# Antibody substitutions against an Rv0428c-like SH3 domain

The binder covers a surface built mostly of β-strands, where hydrophobic side chains lie among charged ones. This surface belongs to the histone acetyltransferase Rv0428c-like SH3 domain-containing protein from Actinomycetota, and the binder is an antibody Fv. Every structure and outcome here is predicted by computation, and none is measured.

Target sequence: MNQGLEATFSALIGKRVTIRLHEPEGGFRDIVGHLESPITLRNRHGKLIEFSHDEIALWKEVVEIK

Starting design: VH: QVQLVQSGAEVKKPGSSVKVSCKASGGTVNDVHLHWVRQAPGQGLEWMGEIGMTEPYIDYNQRFKGRVTITADESTSTAYMELSSLRSEDTAVYYCARKPQGKKETGLAIWGQGTLVTVSS VL: DIVMTQTPLSLSVTPGQPASISCRSSQSLKDLKGVDLLHWYLQKPGQSPQLLIYEASKRASGVPDRFSGSGSGTDFTLKISRVEAEDVGVYYCMQGDDWPLTFGQGTKLEIK

Predicted structure:
Amino acid sequence: MNQGLEATFSALIGKRVTIRLHEPEGGFRDIVGHLESPITLRNRHGKLIEFSHDEIALWKEVVEIK
Amino acid sequence: QVQLVQSGAEVKKPGSSVKVSCKASGGTVNDVHLHWVRQAPGQGLEWMGEIGMTEPYIDYNQRFKGRVTITADESTSTAYMELSSLRSEDTAVYYCARKPQGKKETGLAIWGQGTLVTVSS
Amino acid sequence: DIVMTQTPLSLSVTPGQPASISCRSSQSLKDLKGVDLLHWYLQKPGQSPQLLIYEASKRASGVPDRFSGSGSGTDFTLKISRVEAEDVGVYYCMQGDDWPLTFGQGTKLEIK
Repeated sequence: MNQGLEATFSALIGKRVTIRLHEPEGGFRDIVGHLESPITLRNRHGKLIEFSHDEIALWKEVVEIK
Repeated sequence: QVQLVQSGAEVKKPGSSVKVSCKASGGTVNDVHLHWVRQAPGQGLEWMGEIGMTEPYIDYNQRFKGRVTITADESTSTAYMELSSLRSEDTAVYYCARKPQGKKETGLAIWGQGTLVTVSS
Repeated sequence: DIVMTQTPLSLSVTPGQPASISCRSSQSLKDLKGVDLLHWYLQKPGQSPQLLIYEASKRASGVPDRFSGSGSGTDFTLKISRVEAEDVGVYYCMQGDDWPLTFGQGTKLEIK
């Protein structure tokens, strides 16, 4: 599930993304922020959030919110 | 139990704008997306866009070409959808809807009551 | 945009008989973990839509077990094993896999 996500997210460092993660017991959790590495993003509150490619359901690049 | 309560029906002239509100109550709104869906009379459902309520991002259906503006006020747990440059084709019931937070159901399980917007000259 | 095509567009069913509604997507609805992001809704007359089935086959809370969903990838089916009068309305499939989110045209179910 992470075949090209490493390269894809490396190319998107600095871009704002939304990532939807599967929860182990079902359902989703969404994280939003600027990619700082292929496995981390920083949200608008300055928190660094680490995520696993294995749990990603969907993702996309998004525009900045004013 | 989260409920979505929308603002009341509106009658508008072509070329004007309408702003529909959607207030969440009865639970937390953290980490949920609020979606806007409209339905013209006798027609199907059309997704307009979504907004994340606690980590805001906004995504729009591009067929509205920037006529839609979605905003949120976290302090009042209220989202807004504004549609500008109204045309008669925009006459529809406008719904807000959301996925449950922290629940296994991943579809849009919670819907507002709908807001009829009528655009007529 | 992912095009969602429902068949039939209308359906008239004798109470107690089964009903079946098909939904096809223009591309696979599987997310990166292989979950089919296809959902079914019922809009009863005069009401907001209500979720019936999520992720192709999982029943939403409170939905009777006479409703079932099946299929994968691009072809999905909603079945009602025994139609009851309260099942009248318009059924929609929706994909949650890619933006913009899109619905099928709807299937109107009536009792004959």

Binder residues carry H: for the heavy chain or L: for the light chain, while target residues have no prefix. Numbering is sequential along each chain. Each variant is made from and compared with the template, the best design so far.

## H:T106W/L:D97N

What happens with a larger side chain in CDR-H3 and one less charge in CDR-L3? H:T106W/L:D97N ties with the template in silico and is set aside. The threonine rests against G27 and F28, the tryptophan against R20 and F28. Position L:97 only grazes L58 either way, so the pair seems to trade contacts without net gain.

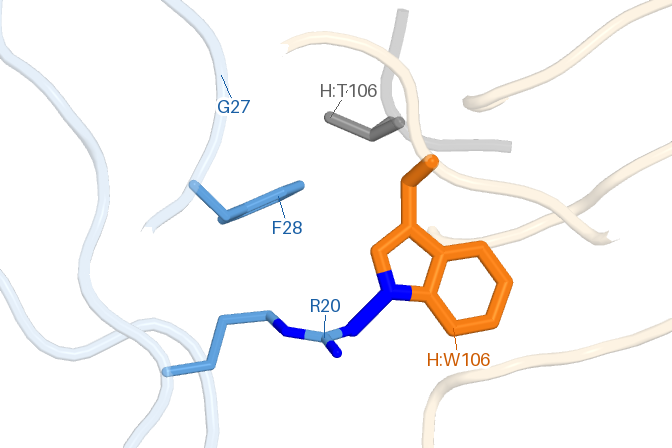
H:T106W is shown near R20, G27 and F28, with the old side chain gray, the new one orange and target residues blue. In every panel, a dashed line is a polar contact in that particular model; some don't hold up in repeat predictions, and the text doesn't count them.

## L:L32V

How does a shorter hydrophobic residue fare in CDR-L1? L:L32V is computed to be unfavorable. The leucine lies against I56 and A57, and its backbone hydrogen-bonds to that of A57. Valine may lack the reach, but the variant's modelled complex is too uncertain to tell.

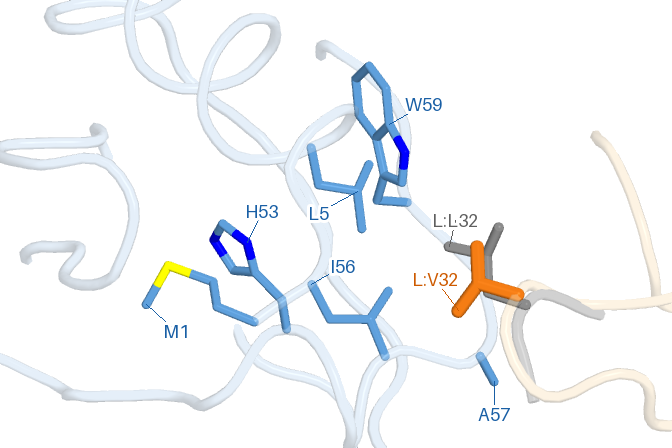
L:L32V is shown with L5, I56, A57 and W59.

## L:L32T

What about a polar residue there? L:L32T underperforms in silico. No reliable binding geometry emerges, although a short side chain bearing a hydroxyl plausibly suits I56 and A57 less well than leucine.

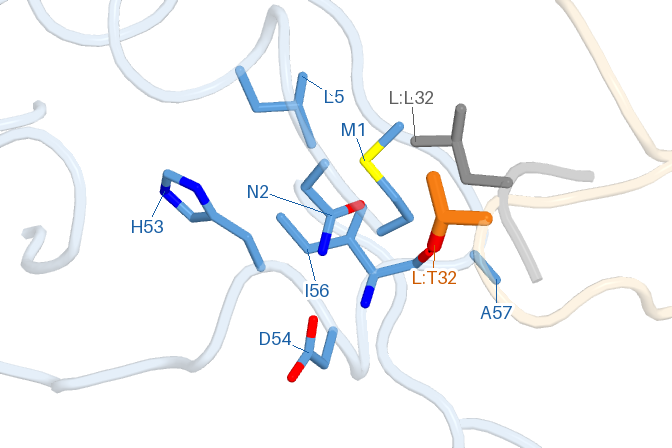
L:L32T appears near L5, D54, I56 and A57.

## H:H33N/L:L32V

Does the valine behave differently alongside a CDR-H1 substitution? H:H33N/L:L32V is computed to be unfavorable, leaving the starting design as the template. The pair replaces both the leucine and a histidine that hydrogen-bonds to D30. The complex cannot be placed reliably, and the asparagine's own effect is unknown.

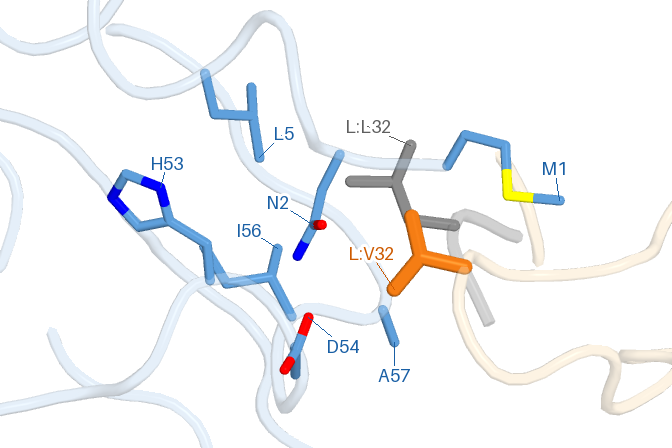
The L:L32V half of the pair is shown near L5, I56 and A57.

## H:P56D/L:D97V

What if CDR-H2 gains an aspartate while CDR-L3 loses one? H:P56D/L:D97V outperforms the template in silico by a wide margin and replaces it.

Both positions keep their contacts: H:56 lies against R44 and hydrogen-bonds to R16 through its backbone, while L:97 brushes L58. Nearby, H:Y57 now meets and hydrogen-bonds to K60, and the H:E55 backbone bonds to R16, though some packing at H22, F28 and N43 is lost. Removing proline may let CDR-H2 settle differently, and valine may suit the edge of L58 better than a charge does. Neither substitution can be credited alone.

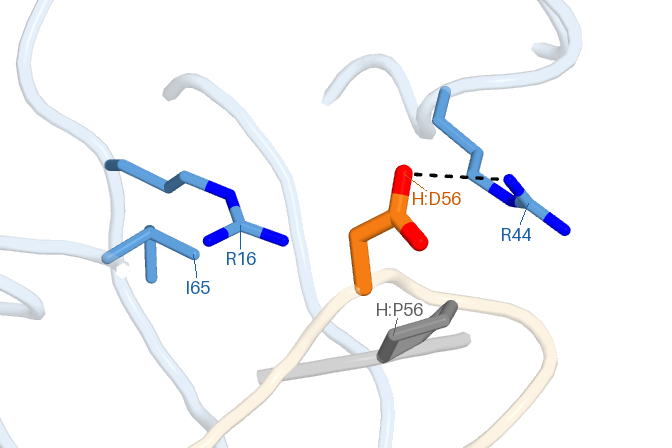
H:P56D is shown with R16, R44 and I65.

## H:Y57H

Can histidine stand in for the CDR-H2 tyrosine? H:Y57H is computed to be strongly unfavorable. Tyrosine spans T18, V32, K60 and V62 and hydrogen-bonds to K60. Histidine retains only T18 and V62, suggesting that its smaller, more polar ring cannot cover this patch.

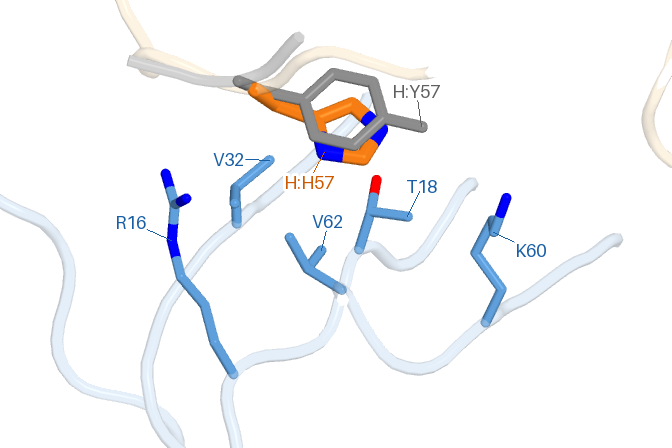
H:Y57H appears among T18, V32, K60 and V62.

## H:T54D/L:K33I

What follows from an acid in CDR-H2 and a hydrophobic residue in CDR-L1? H:T54D/L:K33I is computed to be neutral and is not kept. The H:54 backbone adds a hydrogen bond to H45 beside its bond to R44. Isoleucine preserves the lysine's contact with H22 but loses its bond to the D54 backbone, so gain and loss may cancel.

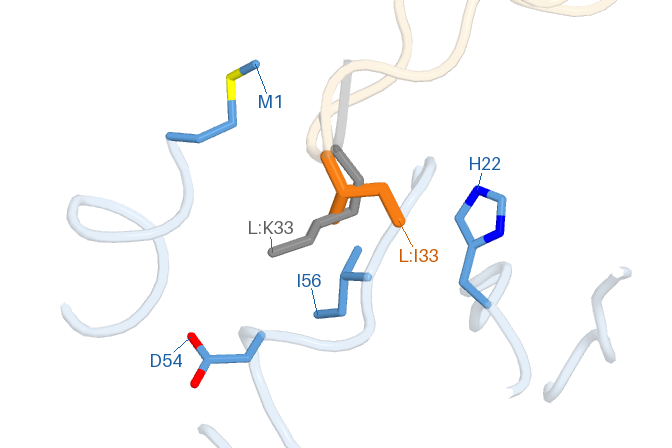
L:K33I is shown near H22, D54 and I56.

## L:V97I

Does one extra carbon matter in CDR-L3? L:V97I underperforms the template in silico. Isoleucine sits more fully against L58 than valine does, but L:W99 loses its own contact there. The larger residue may be displacing a useful neighbor.

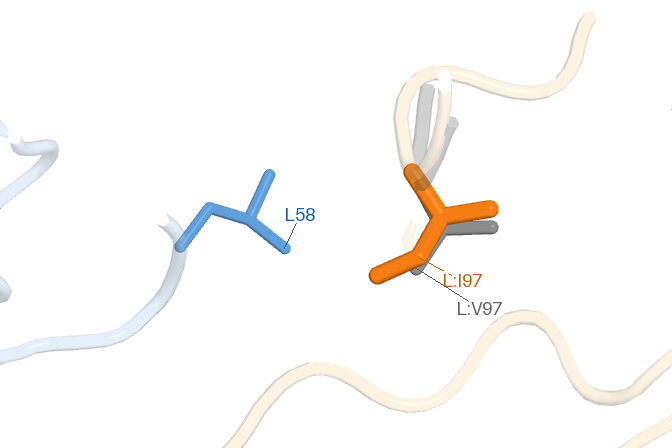
L:V97I appears beside L58.

## H:Y57F

What does removing the tyrosine's hydroxyl do? H:Y57F is computed to be unfavorable. The ring still covers T18, V32 and V62, but both the packing and the hydrogen bond with K60 disappear. The hydroxyl therefore seems to contribute beyond the ring itself.

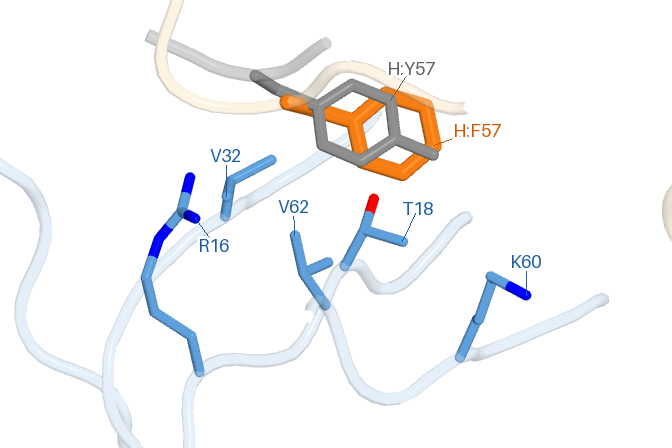
H:Y57F is shown with T18, V32, K60 and V62.

## L:V97W

How does a large aromatic residue fare in place of the CDR-L3 valine? L:V97W underperforms severely in silico. Valine only skims L58, and tryptophan may crowd that spot, but there is no dependable model of the complex to confirm this.

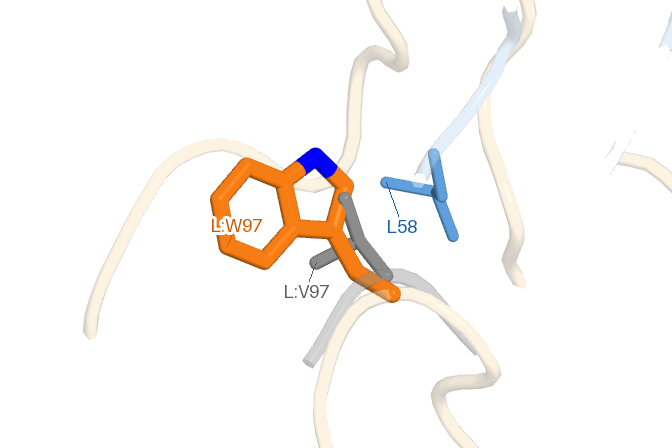
L:V97W is shown next to L58.

## H:D56N

Does the charge at H:56 matter? H:D56N comes out level in silico, and the template keeps its aspartate. Asparagine still lies against R44, although the backbone bond to R16 and the salt bridge from H:E74 to R44 are lost. A negative charge here appears dispensable, despite the neighboring arginines.

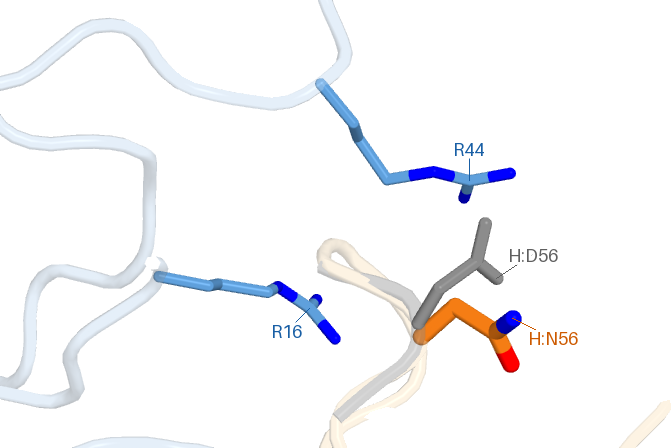
H:D56N appears with R16 and R44.

## H:G52L

What happens when a CDR-H2 glycine acquires a side chain? H:G52L is computed to be favorable and joins the template. Glycine has no consistent target contact, whereas leucine just reaches D30 and V32. H:H33 exchanges packing against D30 for a hydrogen bond, and L:L37 meets F28 as H:K99 leaves it. Leucine may fill spare space or steady the loop.

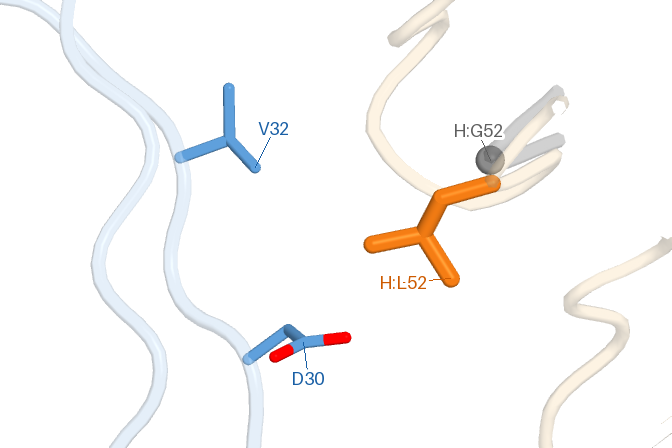
H:G52L is shown near D30 and V32.

## L:D31I

How does isoleucine compare with aspartate in CDR-L1? In silico, L:D31I greatly underperforms the template. Isoleucine keeps the contacts with A57 and L58 and adds F28, but gives up the hydrogen bond to H22. Its neighbor L:L32 also loses its packing and backbone bond with A57, so the aspartate probably helps position the loop.

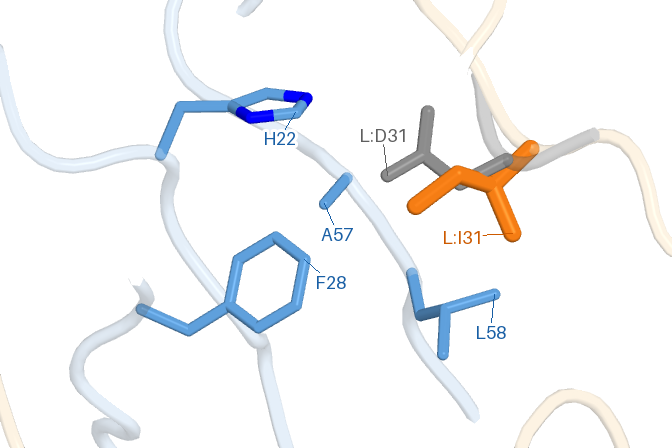
L:D31I appears among H22, F28, A57 and L58.

## H:D59A

What comes of trimming this CDR-H2 aspartate to alanine? H:D59A is computed to be unfavorable. A salt bridge with K60 gives way to a glancing contact, and L:W99 slips off L58. The lost charge pairing is the likeliest cause.

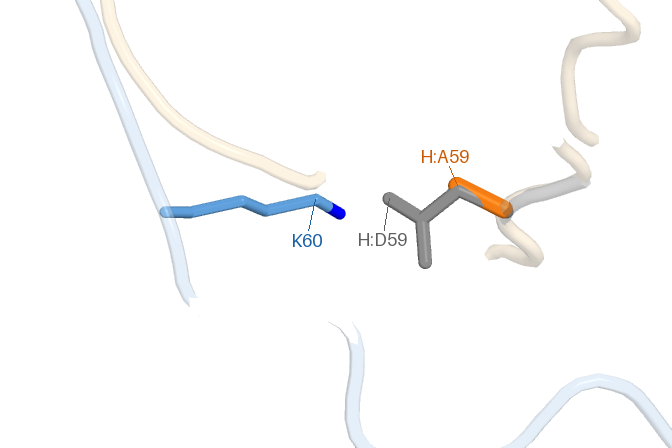
H:D59A is shown beside K60.

## H:H33M

How does a flexible, nonpolar side chain do in CDR-H1? H:H33M outperforms in silico and is carried forward. Histidine's hydrogen bond to D30 goes, and methionine only brushes R20 and D30, so the local contacts do not explain the gain. It may arise elsewhere: H:E55 meets N43, H:K99 meets F28 and H:K104 meets E25, though L:L37 leaves F28.

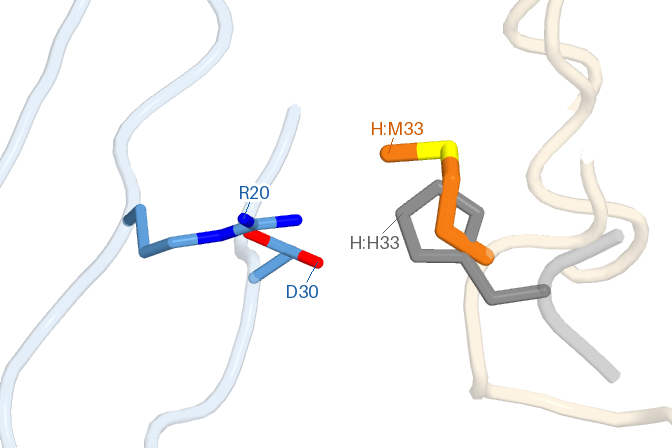
H:H33M appears near R20 and D30.

## H:M33I/H:M53P

What if methionines in CDR-H1 and CDR-H2 become stiffer residues? H:M33I/H:M53P makes no clear difference in silico, so the template stands. Isoleucine sits more closely against D30, while proline, which has no backbone NH, loses the hydrogen bond to R44. The two effects may offset each other.

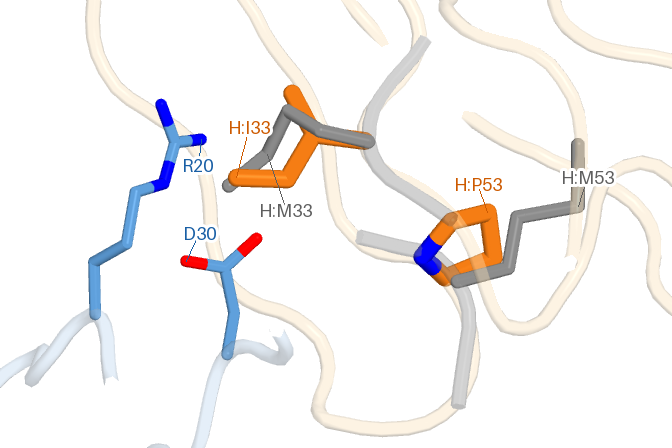
H:M33I/H:M53P is shown with R20 and D30.

## H:Y57N

Can a small amide do the tyrosine's job? H:Y57N is computed to be highly unfavorable. Asparagine keeps V32 but loses T18, K60 and V62, and the adjacent H:D56 lets go of R16 and R44. The tyrosine seems to support the surrounding loop as well as cover its own patch.

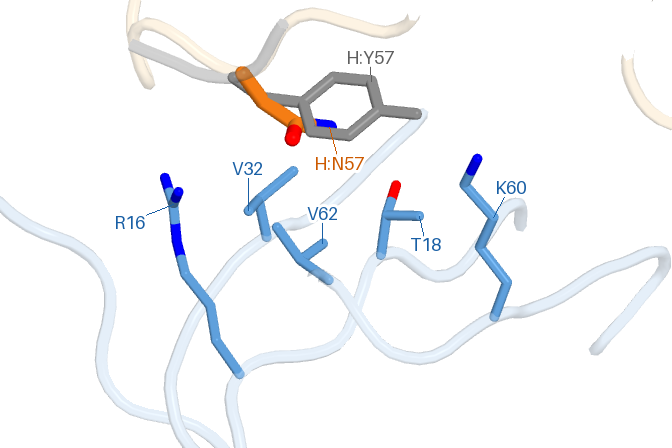
H:Y57N appears among R16, T18, V32, K60 and V62.

## The final design: H:H33M/H:G52L/H:P56D/L:D97V

The best design carries these substitutions and far outperforms the starting design in silico, with a confidently predicted interface.

Final sequence: VH: QVQLVQSGAEVKKPGSSVKVSCKASGGTVNDVMLHWVRQAPGQGLEWMGEILMTEDYIDYNQRFKGRVTITADESTSTAYMELSSLRSEDTAVYYCARKPQGKKETGLAIWGQGTLVTVSS VL: DIVMTQTPLSLSVTPGQPASISCRSSQSLKDLKGVDLLHWYLQKPGQSPQLLIYEASKRASGVPDRFSGSGSGTDFTLKISRVEAEDVGVYYCMQGVDWPLTFGQGTKLEIK

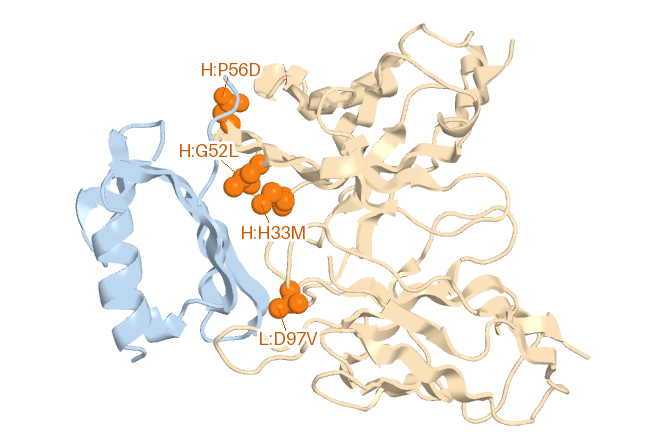
The whole final complex is shown with the target pale blue, the binder pale orange and the side chains that differ from the start as orange spheres.

## What this target wants from a binder

On the heavy chain, the predictions favor tyrosine at H:57, with its ring over T18, V32 and V62 and its hydroxyl at K60, and an acid at H:59 to pair with the same lysine. They prefer leucine to glycine at H:52 and methionine to histidine at H:33. Either aspartate or asparagine serves at H:56.

On the light chain, they favor aspartate at L:31 for its bond to H22, and leucine at L:32 against I56 and A57. Beside L58, valine at L:97 does better than the larger residues tried.

The changes to avoid, by these predictions, are shortening L:L32, enlarging L:V97, stripping H:Y57 of its ring or hydroxyl, and exchanging the polar contacts of L:D31 or H:D59 for nonpolar ones.